# Changing a minibinder against acetaldehyde dehydrogenase

The target was acetaldehyde dehydrogenase from Aliiroseovarius.

Target sequence: MVEKVEKVVVTEAALTLLEEIRAEHGDVVFKISAGCCDGTGPMCFREADVMIGVNDIKLGDVDKAGIWAAPSIADLWKNSQMILDAGPGSGAGFSLDNGRTTHFLTRSRILHLDE

Starting binder: GFLLEIELSHHEMRVYVERIDKNGNLHEESAPMSYSEMSKHNVDEIVQFFIDALKSVGANERILRRDLTEFVTILLR

Here is the predicted structure of the unmutated complex.
Amino acid sequence: MVEKVEKVVVTEAALTLLEEIRAEHGDVVFKISAGCCDGTGPMCFREADVMIGVNDIKLGDVDKAGIWAAPSIADLWKNSQMILDAGPGSGAGFSLDNGRTTHFLTRSRILHLDE
Amino acid sequence: GFLLEIELSHHEMRVYVERIDKNGNLHEESAPMSYSEMSKHNVDEIVQFFIDALKSVGANERILRRDLTEFVTILLR
């Protein structure tokens, strides 16, 4: 028998933040950039304002919002579950969570059962 | 066994490890490193920082080192 494990999931905290942002800005998309020095956390953009490159990898959807990653970083989630979550504090840059009291973040979850 | 979670925000990476021992007691710890600080080090140095910071959890260090090395290597490309 084959068990299905959801590759991309979202927490209630992230859904709450997403609902707030949609009420102000409309449809959104998430993009995760390469390069640790420029910020690797998930960026939230208005769908109309974002450019998705031809080589960008779609990791999945969260409540009808796509999550995309640069090809160089997408391998982080090949062997782990991706969780879109939210935590306290402002987002940054041009992300729509900048200036809010909570911001989006990603988690990679790996469970080691034996030993 | 143990649970490893790696959290990526706009400014830092945080590693969280938890293990439940044979008596049912939870052992857990987390440690952050900013992306600015990570840029000053190589993969092995970054991984060792996390190993040292998370040692009290008692997770299998060989497996933890393997997983962290793979993750940090991809992140720094």

Every structure and outcome here was a computed prediction, not a laboratory measurement.

## Trial 1: E5->Y, Y35->E and N60->F

E5, on the binder's first strand, formed salt bridges with target R107 and R109. Binder Y35, in the first helix, lay against target C36, G39 and T40, while loop residue N60 had no stable contact. With E5->Y, Y35->E and N60->F, the design scored far below the start.

Y5 still touched target R109 but formed no salt bridge, and E35 only grazed target C36. Either loss could have contributed.

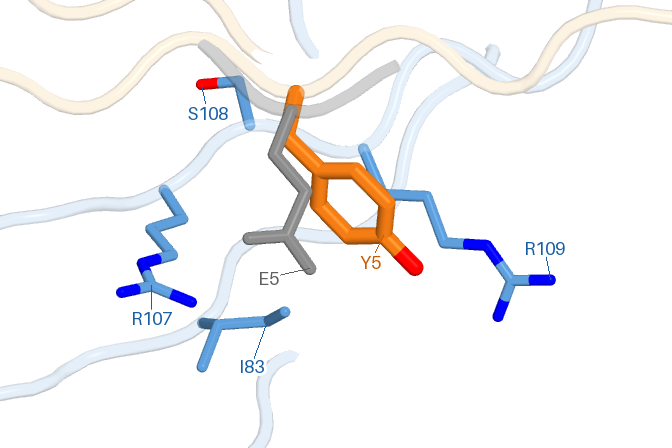
E5->Y near target R107 and R109, with the old side chain gray, the new one orange and target residues blue. These views use one predicted model apiece and draw its polar contacts as dashes; a bond that most other predictions lack is treated as absent in the text.

## Trial 2: E5->R, Y35->N and F71->Y

E5->R and Y35->N revisited those sites, joined by F71->Y in the binder's third helix, where phenylalanine touched target L76 and S108. The combination was predicted to diminish binding.

R5 sat close to target R107, probably repelling it, and N35 hardly reached the target. A new hydrogen bond from Y71 to target S108 apparently did not compensate.

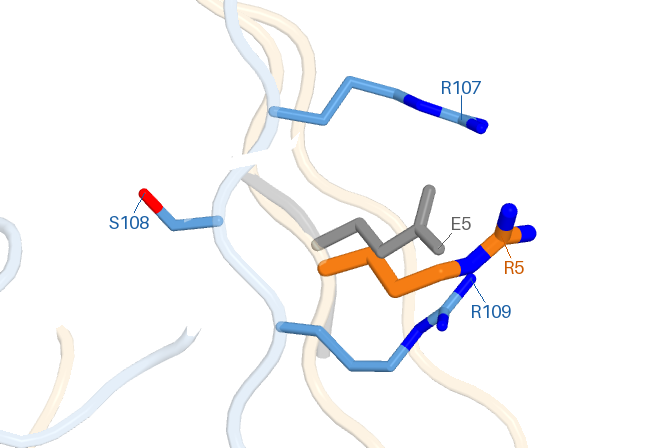
E5->R beside target R107, S108 and R109.

## Trial 3: L4->Y, I6->V and L8->N

Binder L4, I6 and L8 paired through backbone hydrogen bonds with target I110, S108 and T106, and L4 also packed against I110. Making L4->Y, I6->V and L8->N was computed to be unfavorable.

The strand pairing survived, and Y4 additionally reached target H112. These contacts did not explain the decline.

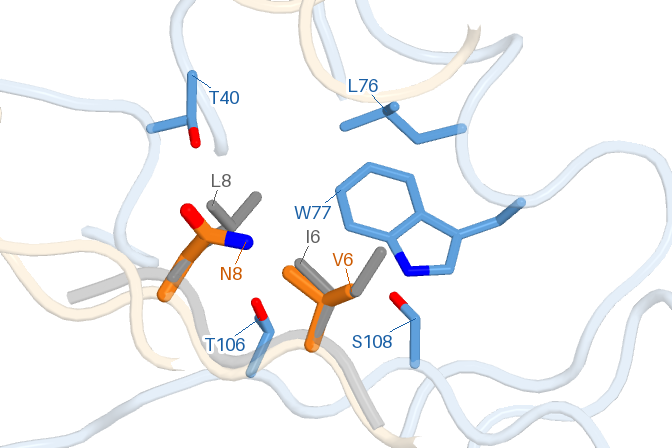
L8->N and I6->V near target T40, L76, T106 and S108.

## Trial 4: L8->N, L54->V and L76->F

L8->N, opposite target T106, was now combined with L54->V and L76->F. Binder L54, in the second helix, had no lasting target contact, while binder L76 touched target C36. This design scored above the start and became the best design so far, carrying all three changes forward.

N8 kept the backbone pairing, and F76 stayed against target C36. Elsewhere, binder E7 gained a salt bridge to target R107, while binder Y35 lost target C36 and T40. No single change could be credited.

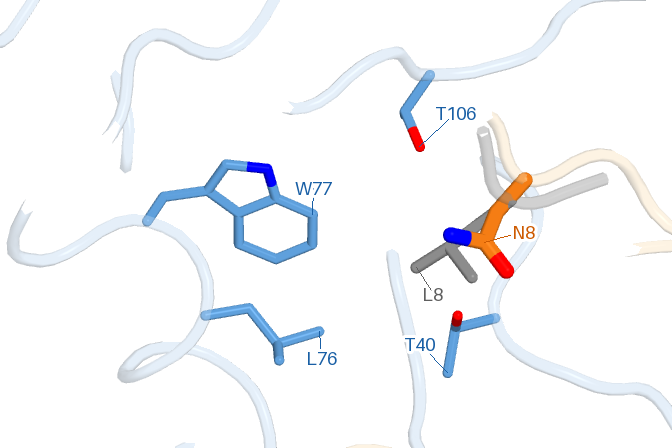
L8->N among target T40, L76, W77 and T106.

## Trial 5: E5->Y

E5->Y was made alone, replacing the glutamate that bridged target R107 and R109. The result was expected to be a much weaker binder than the best design so far.

The tyrosine packed against target I83 and both arginines, but the salt bridges were gone. Aromatic packing seemed a poor substitute for negative charge beside this positive patch.

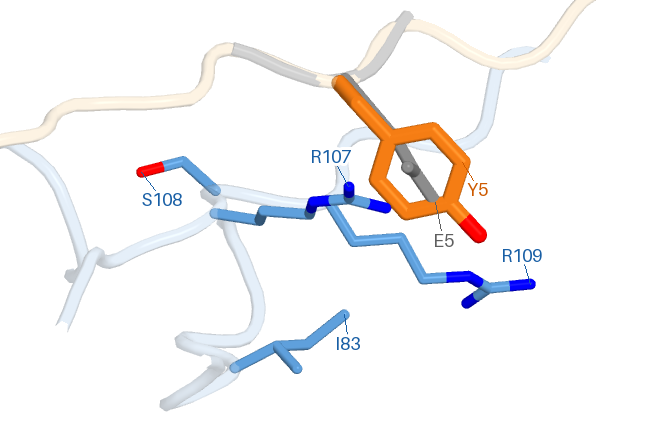
E5->Y with target I83, R107 and R109.

## Trial 6: L4->F, H10->D and D67->T

Binder L4 lay against target I110, and binder D67 hydrogen-bonded to target H112. H10, in the loop after the binder's first strand, touched target G41, M43, G91 and A92 and bonded to the backbone of P42 and A92. Together, L4->F, H10->D and D67->T scored far below the best design so far.

The binder could not be placed reliably, so no contacts were available to explain why.

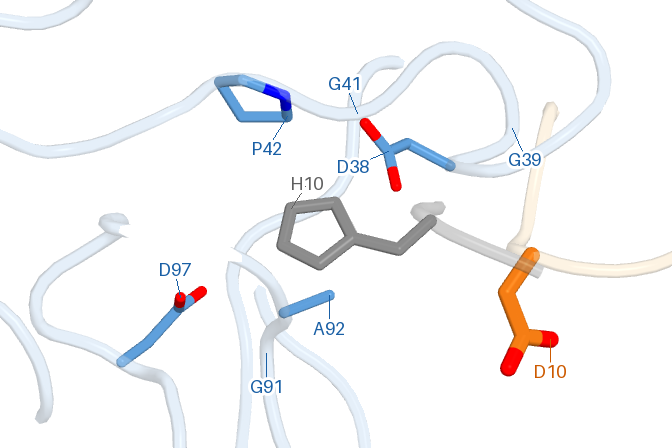
H10->D near target D38, G41, P42, A92 and D97.

## Trial 7: L75->V

L75->V shortened a side chain in the binder's third helix that rested on target T40. Predicted binding was essentially unchanged, and the leucine was kept.

V75 touched target T40 and L76, while binder F76 lost target C36. The gain and loss may have balanced.

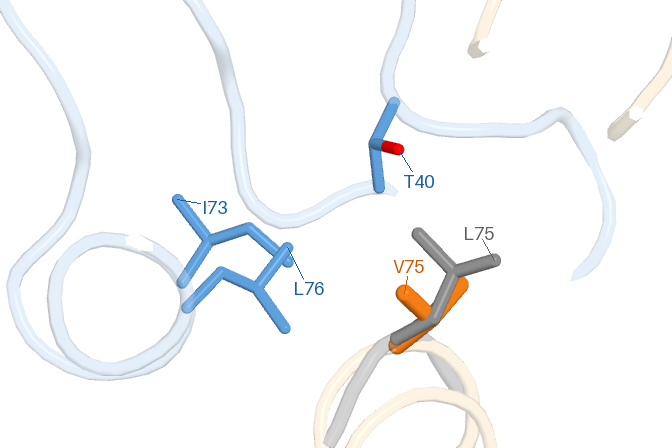
L75->V beside target T40, I73 and L76.

## Trial 8: L3->N

L3->N put a polar amide where the binder's leucine lay across target R109 and L111. The change was predicted to diminish binding.

N3 only brushed target I110 and L111. Leucine probably suited this surface because both leucine and the long stem of arginine offer nonpolar carbon to pack against.

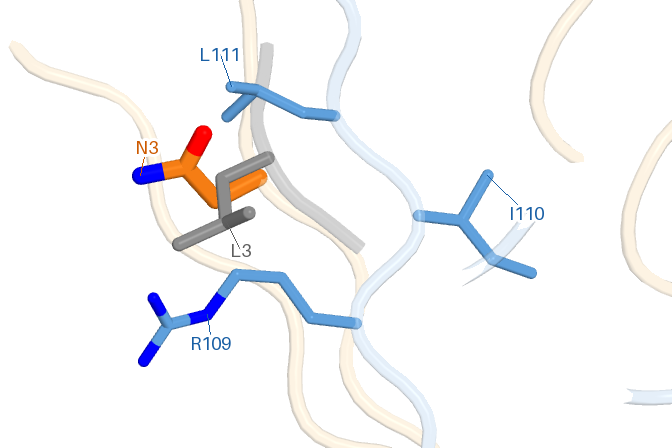
L3->N opposite target R109, I110 and L111.

## Trial 9: I6->A, L75->F and F76->I

Binder I6 paired with target S108, while binder L75 and F76 touched target T40 and C36, respectively. The set I6->A, L75->F and F76->I was computed to be unfavorable.

A6 kept its backbone pairing and F75 added target G39, but I76 scarcely reached target C36, and binder L4 lost its packing against target I110. Those losses may have outweighed the new contacts.

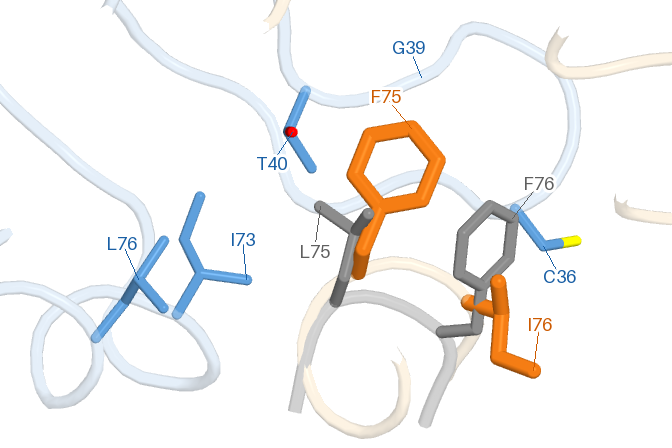
L75->F and F76->I near target C36, G39 and T40.

## Trial 10: L3->H, E7->G and F71->M

Binder E7 lay against target L105 and formed a salt bridge with R107. Binder L3 covered target R109 and L111, and binder F71 met target L76 and S108. After L3->H, E7->G and F71->M, the design was expected to be a far weaker binder.

G7 had no side chain for the salt bridge, H3 kept only target L111, and M71 kept only target L76. Weakening of both charge pairing and packing was a plausible cause.

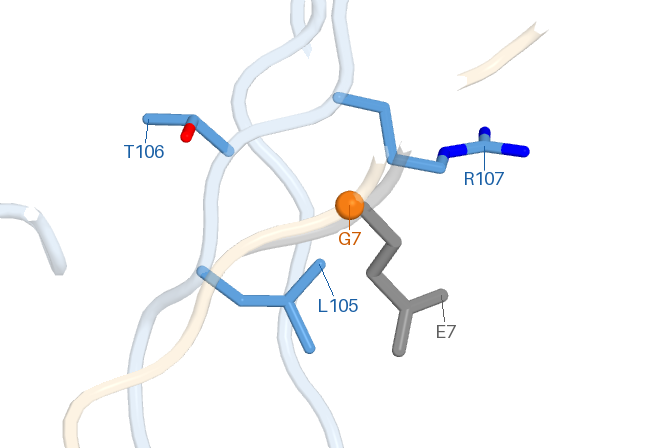
E7->G opposite target L105, T106 and R107.

## Trial 11: F2->Y

F2->Y added a hydroxyl to a binder residue that met target H112 through both its ring and its backbone. It scored below the best design so far.

Y2 preserved both interactions, leaving the result unexplained by the contacts.

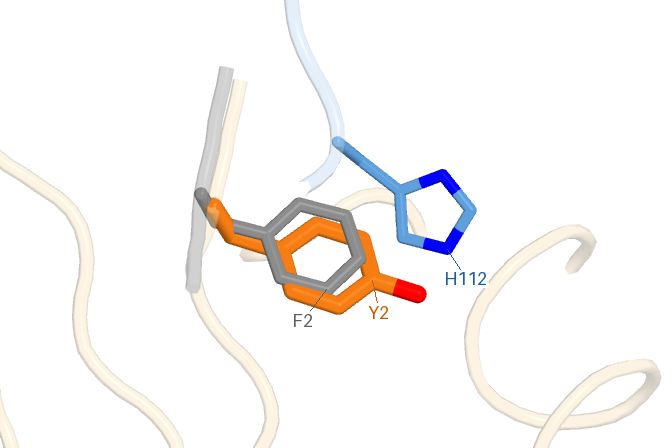
F2->Y beside target H112.

## Trial 12: S9->D

S9->D altered the loop just after the binder's first strand, where serine made a backbone hydrogen bond with target G41. The change was predicted to boost binding and was carried forward in the best design so far.

D9 kept that bond, hydrogen-bonded to target H103 and packed against H103 and L105. Neighbouring binder H10 also met target H103, giving up G41, P42 and M43. The carboxylate probably offered H103 a partner that the shorter serine had not.

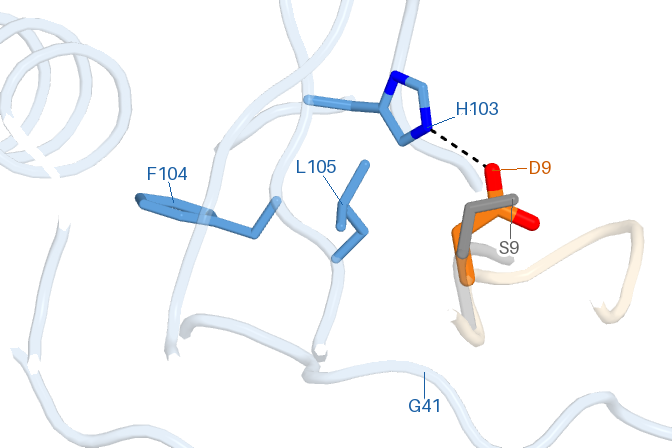
S9->D near target G41, H103 and L105.

## Trial 13: F2->S

F2->S removed the binder's ring beside target H112. This was computed to be unfavorable relative to the best design so far.

S2 lost both the packing and the backbone hydrogen bond, suggesting that the larger side chain had helped hold the strand's end in place.

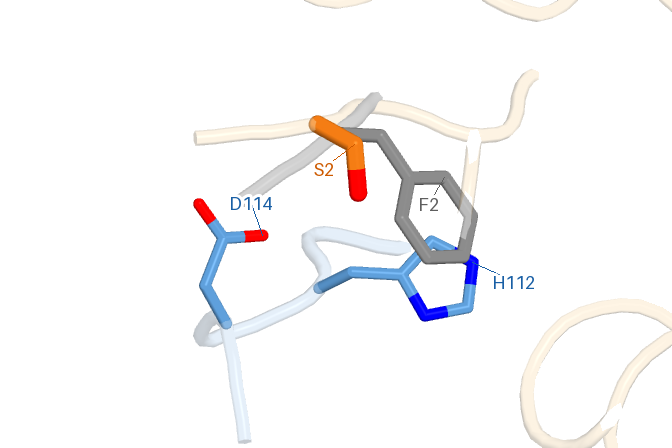
F2->S near target H112 and D114.

## Trial 14: F2->Q, L4->W and Y35->H

Binder F2, L4 and Y35 rested on target H112, I110 and G39, respectively. Combining F2->Q, L4->W and Y35->H was predicted to diminish binding sharply.

Q2 retained only its backbone bond, W4 spread onto target H112, and H35 still touched target G39. Farther along, binder D9 lost its backbone bond to target G41. The bulky tryptophan may have shifted the strand, though its effect was not isolated.

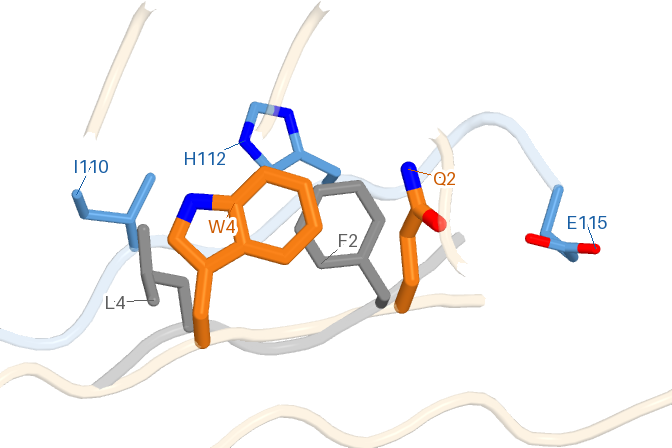
L4->W and F2->Q with target I110, H112 and E115.

## Trial 15: E5->D, I63->M and F71->M

E5->D shortened the acid facing target R107 and R109, while I63->M and F71->M replaced binder helix residues touching target H112 and L76. The design scored about level with the best design so far and was not adopted.

D5 held the salt bridges, and the methionines kept the existing packing, with M71 adding target I110. Conserving charge and nonpolar character probably made the set tolerable.

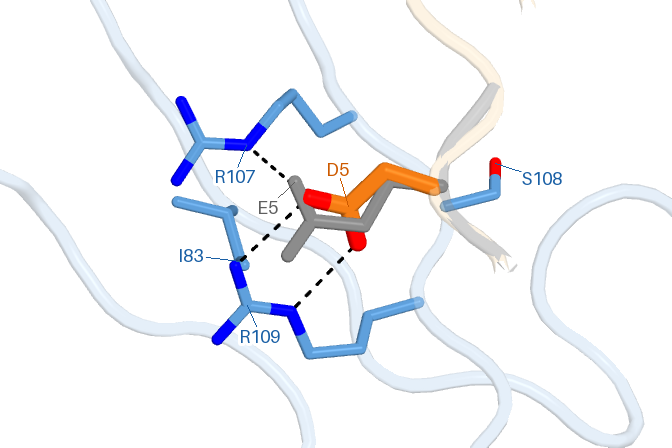
E5->D beside target R107 and R109.

## Trial 16: V54->N, N60->S and F76->L

V54->N and N60->S changed binder positions without stable target contacts, and F76->L restored the original residue beside target C36. The result was expected to be a weaker binder.

The leucine still touched C36, so the contacts offered little explanation. A smaller side chain there, or a polar asparagine unsettling the binder's second helix, could have mattered.

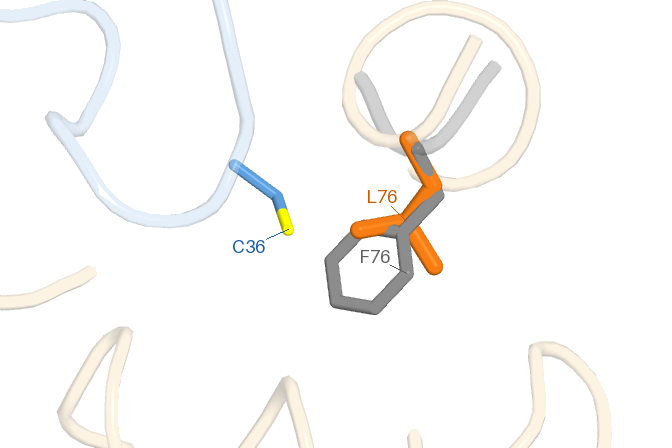
F76->L beside target C36.

## Trial 17: E5->K, D9->G and R66->N

Binder E5 bridged the target arginines, binder D9 engaged target G41, H103 and L105, and binder R66 only skimmed target H112. Introducing E5->K, D9->G and R66->N was computed to be strongly unfavorable.

K5 lost the salt bridges, G9 made only glancing contacts, and N66 had no stable partner. Removing both acids, and putting a positive charge near the arginines, was the likely cost.

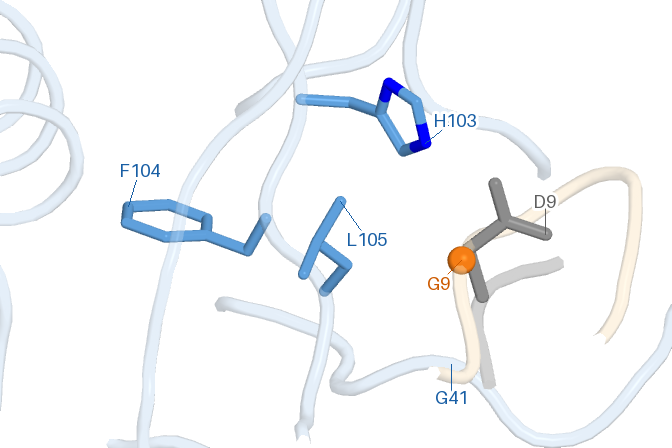
D9->G near target G41, H103 and L105.

## Trial 18: G1->Y, E5->D and H10->I

Binder G1 grazed the target's C-terminal residues, E5 paired with its arginines, and H10 nestled against target G91, A92 and H103. With G1->Y, E5->D and H10->I, the design scored far below the best design so far.

Y1 gained target L111 and L113, and D5 kept its salt bridges. However, I10 lost target A92, and binder D9 lost its bond to target G41 and its packing on H103. Since E5->D had been tolerated in trial 15, a disturbed loop seemed likelier, although G1->Y could not be excluded.

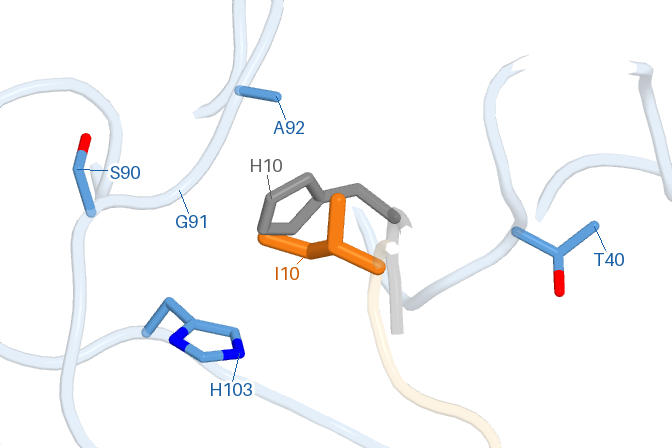
H10->I among target G91, A92 and H103.

## The overall best design

The best design came from trial 12 and carried L8->N, S9->D, L54->V and L76->F. It scored far above the start, with a confidently predicted interface.

Final binder: GFLLEIENDHHEMRVYVERIDKNGNLHEESAPMSYSEMSKHNVDEIVQFFIDAVKSVGANERILRRDLTEFVTILFR

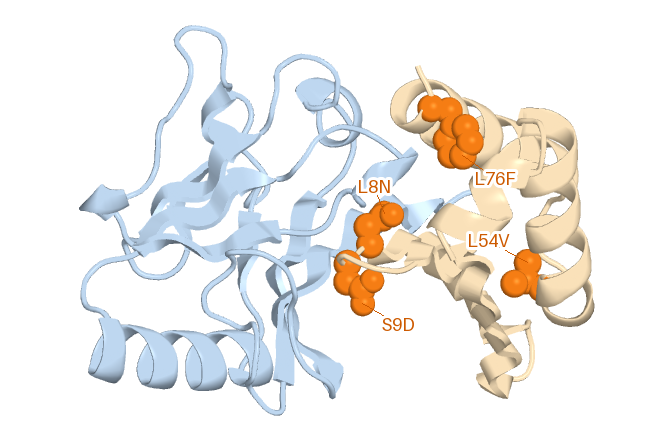
The final complex, with the target pale blue, the binder pale orange and side chains that differ from the start as orange spheres.

## What this target wanted from a binder

The predictions favored a binder strand whose positions 2, 4, 6 and 8 paired with the backbone of target H112, I110, S108 and T106. Along it, they favored phenylalanine at 2, leucine at 3 and an acid at 5 facing target R107 and R109. In the following loop, they favored aspartate at 9 beside target H103. Leucine at 4, glutamate at 7 and histidine at 10 also appeared worth keeping, though that evidence came only from combined changes.

The binder's helices supplied mostly nonpolar or aromatic contacts: Y35 on target G39, I63 on target H112, F71 and I74 on target L76, L75 on target T40, and F76 on target C36. Valine at 75 was tolerated, as was a set including methionines at 63 and 71.

The predictions disfavored tyrosine or a positive charge at binder position 5, asparagine at 3, and serine or even tyrosine at 2. Every combination that put an aromatic residue at 4, or replaced binder H10 or Y35, also scored lower.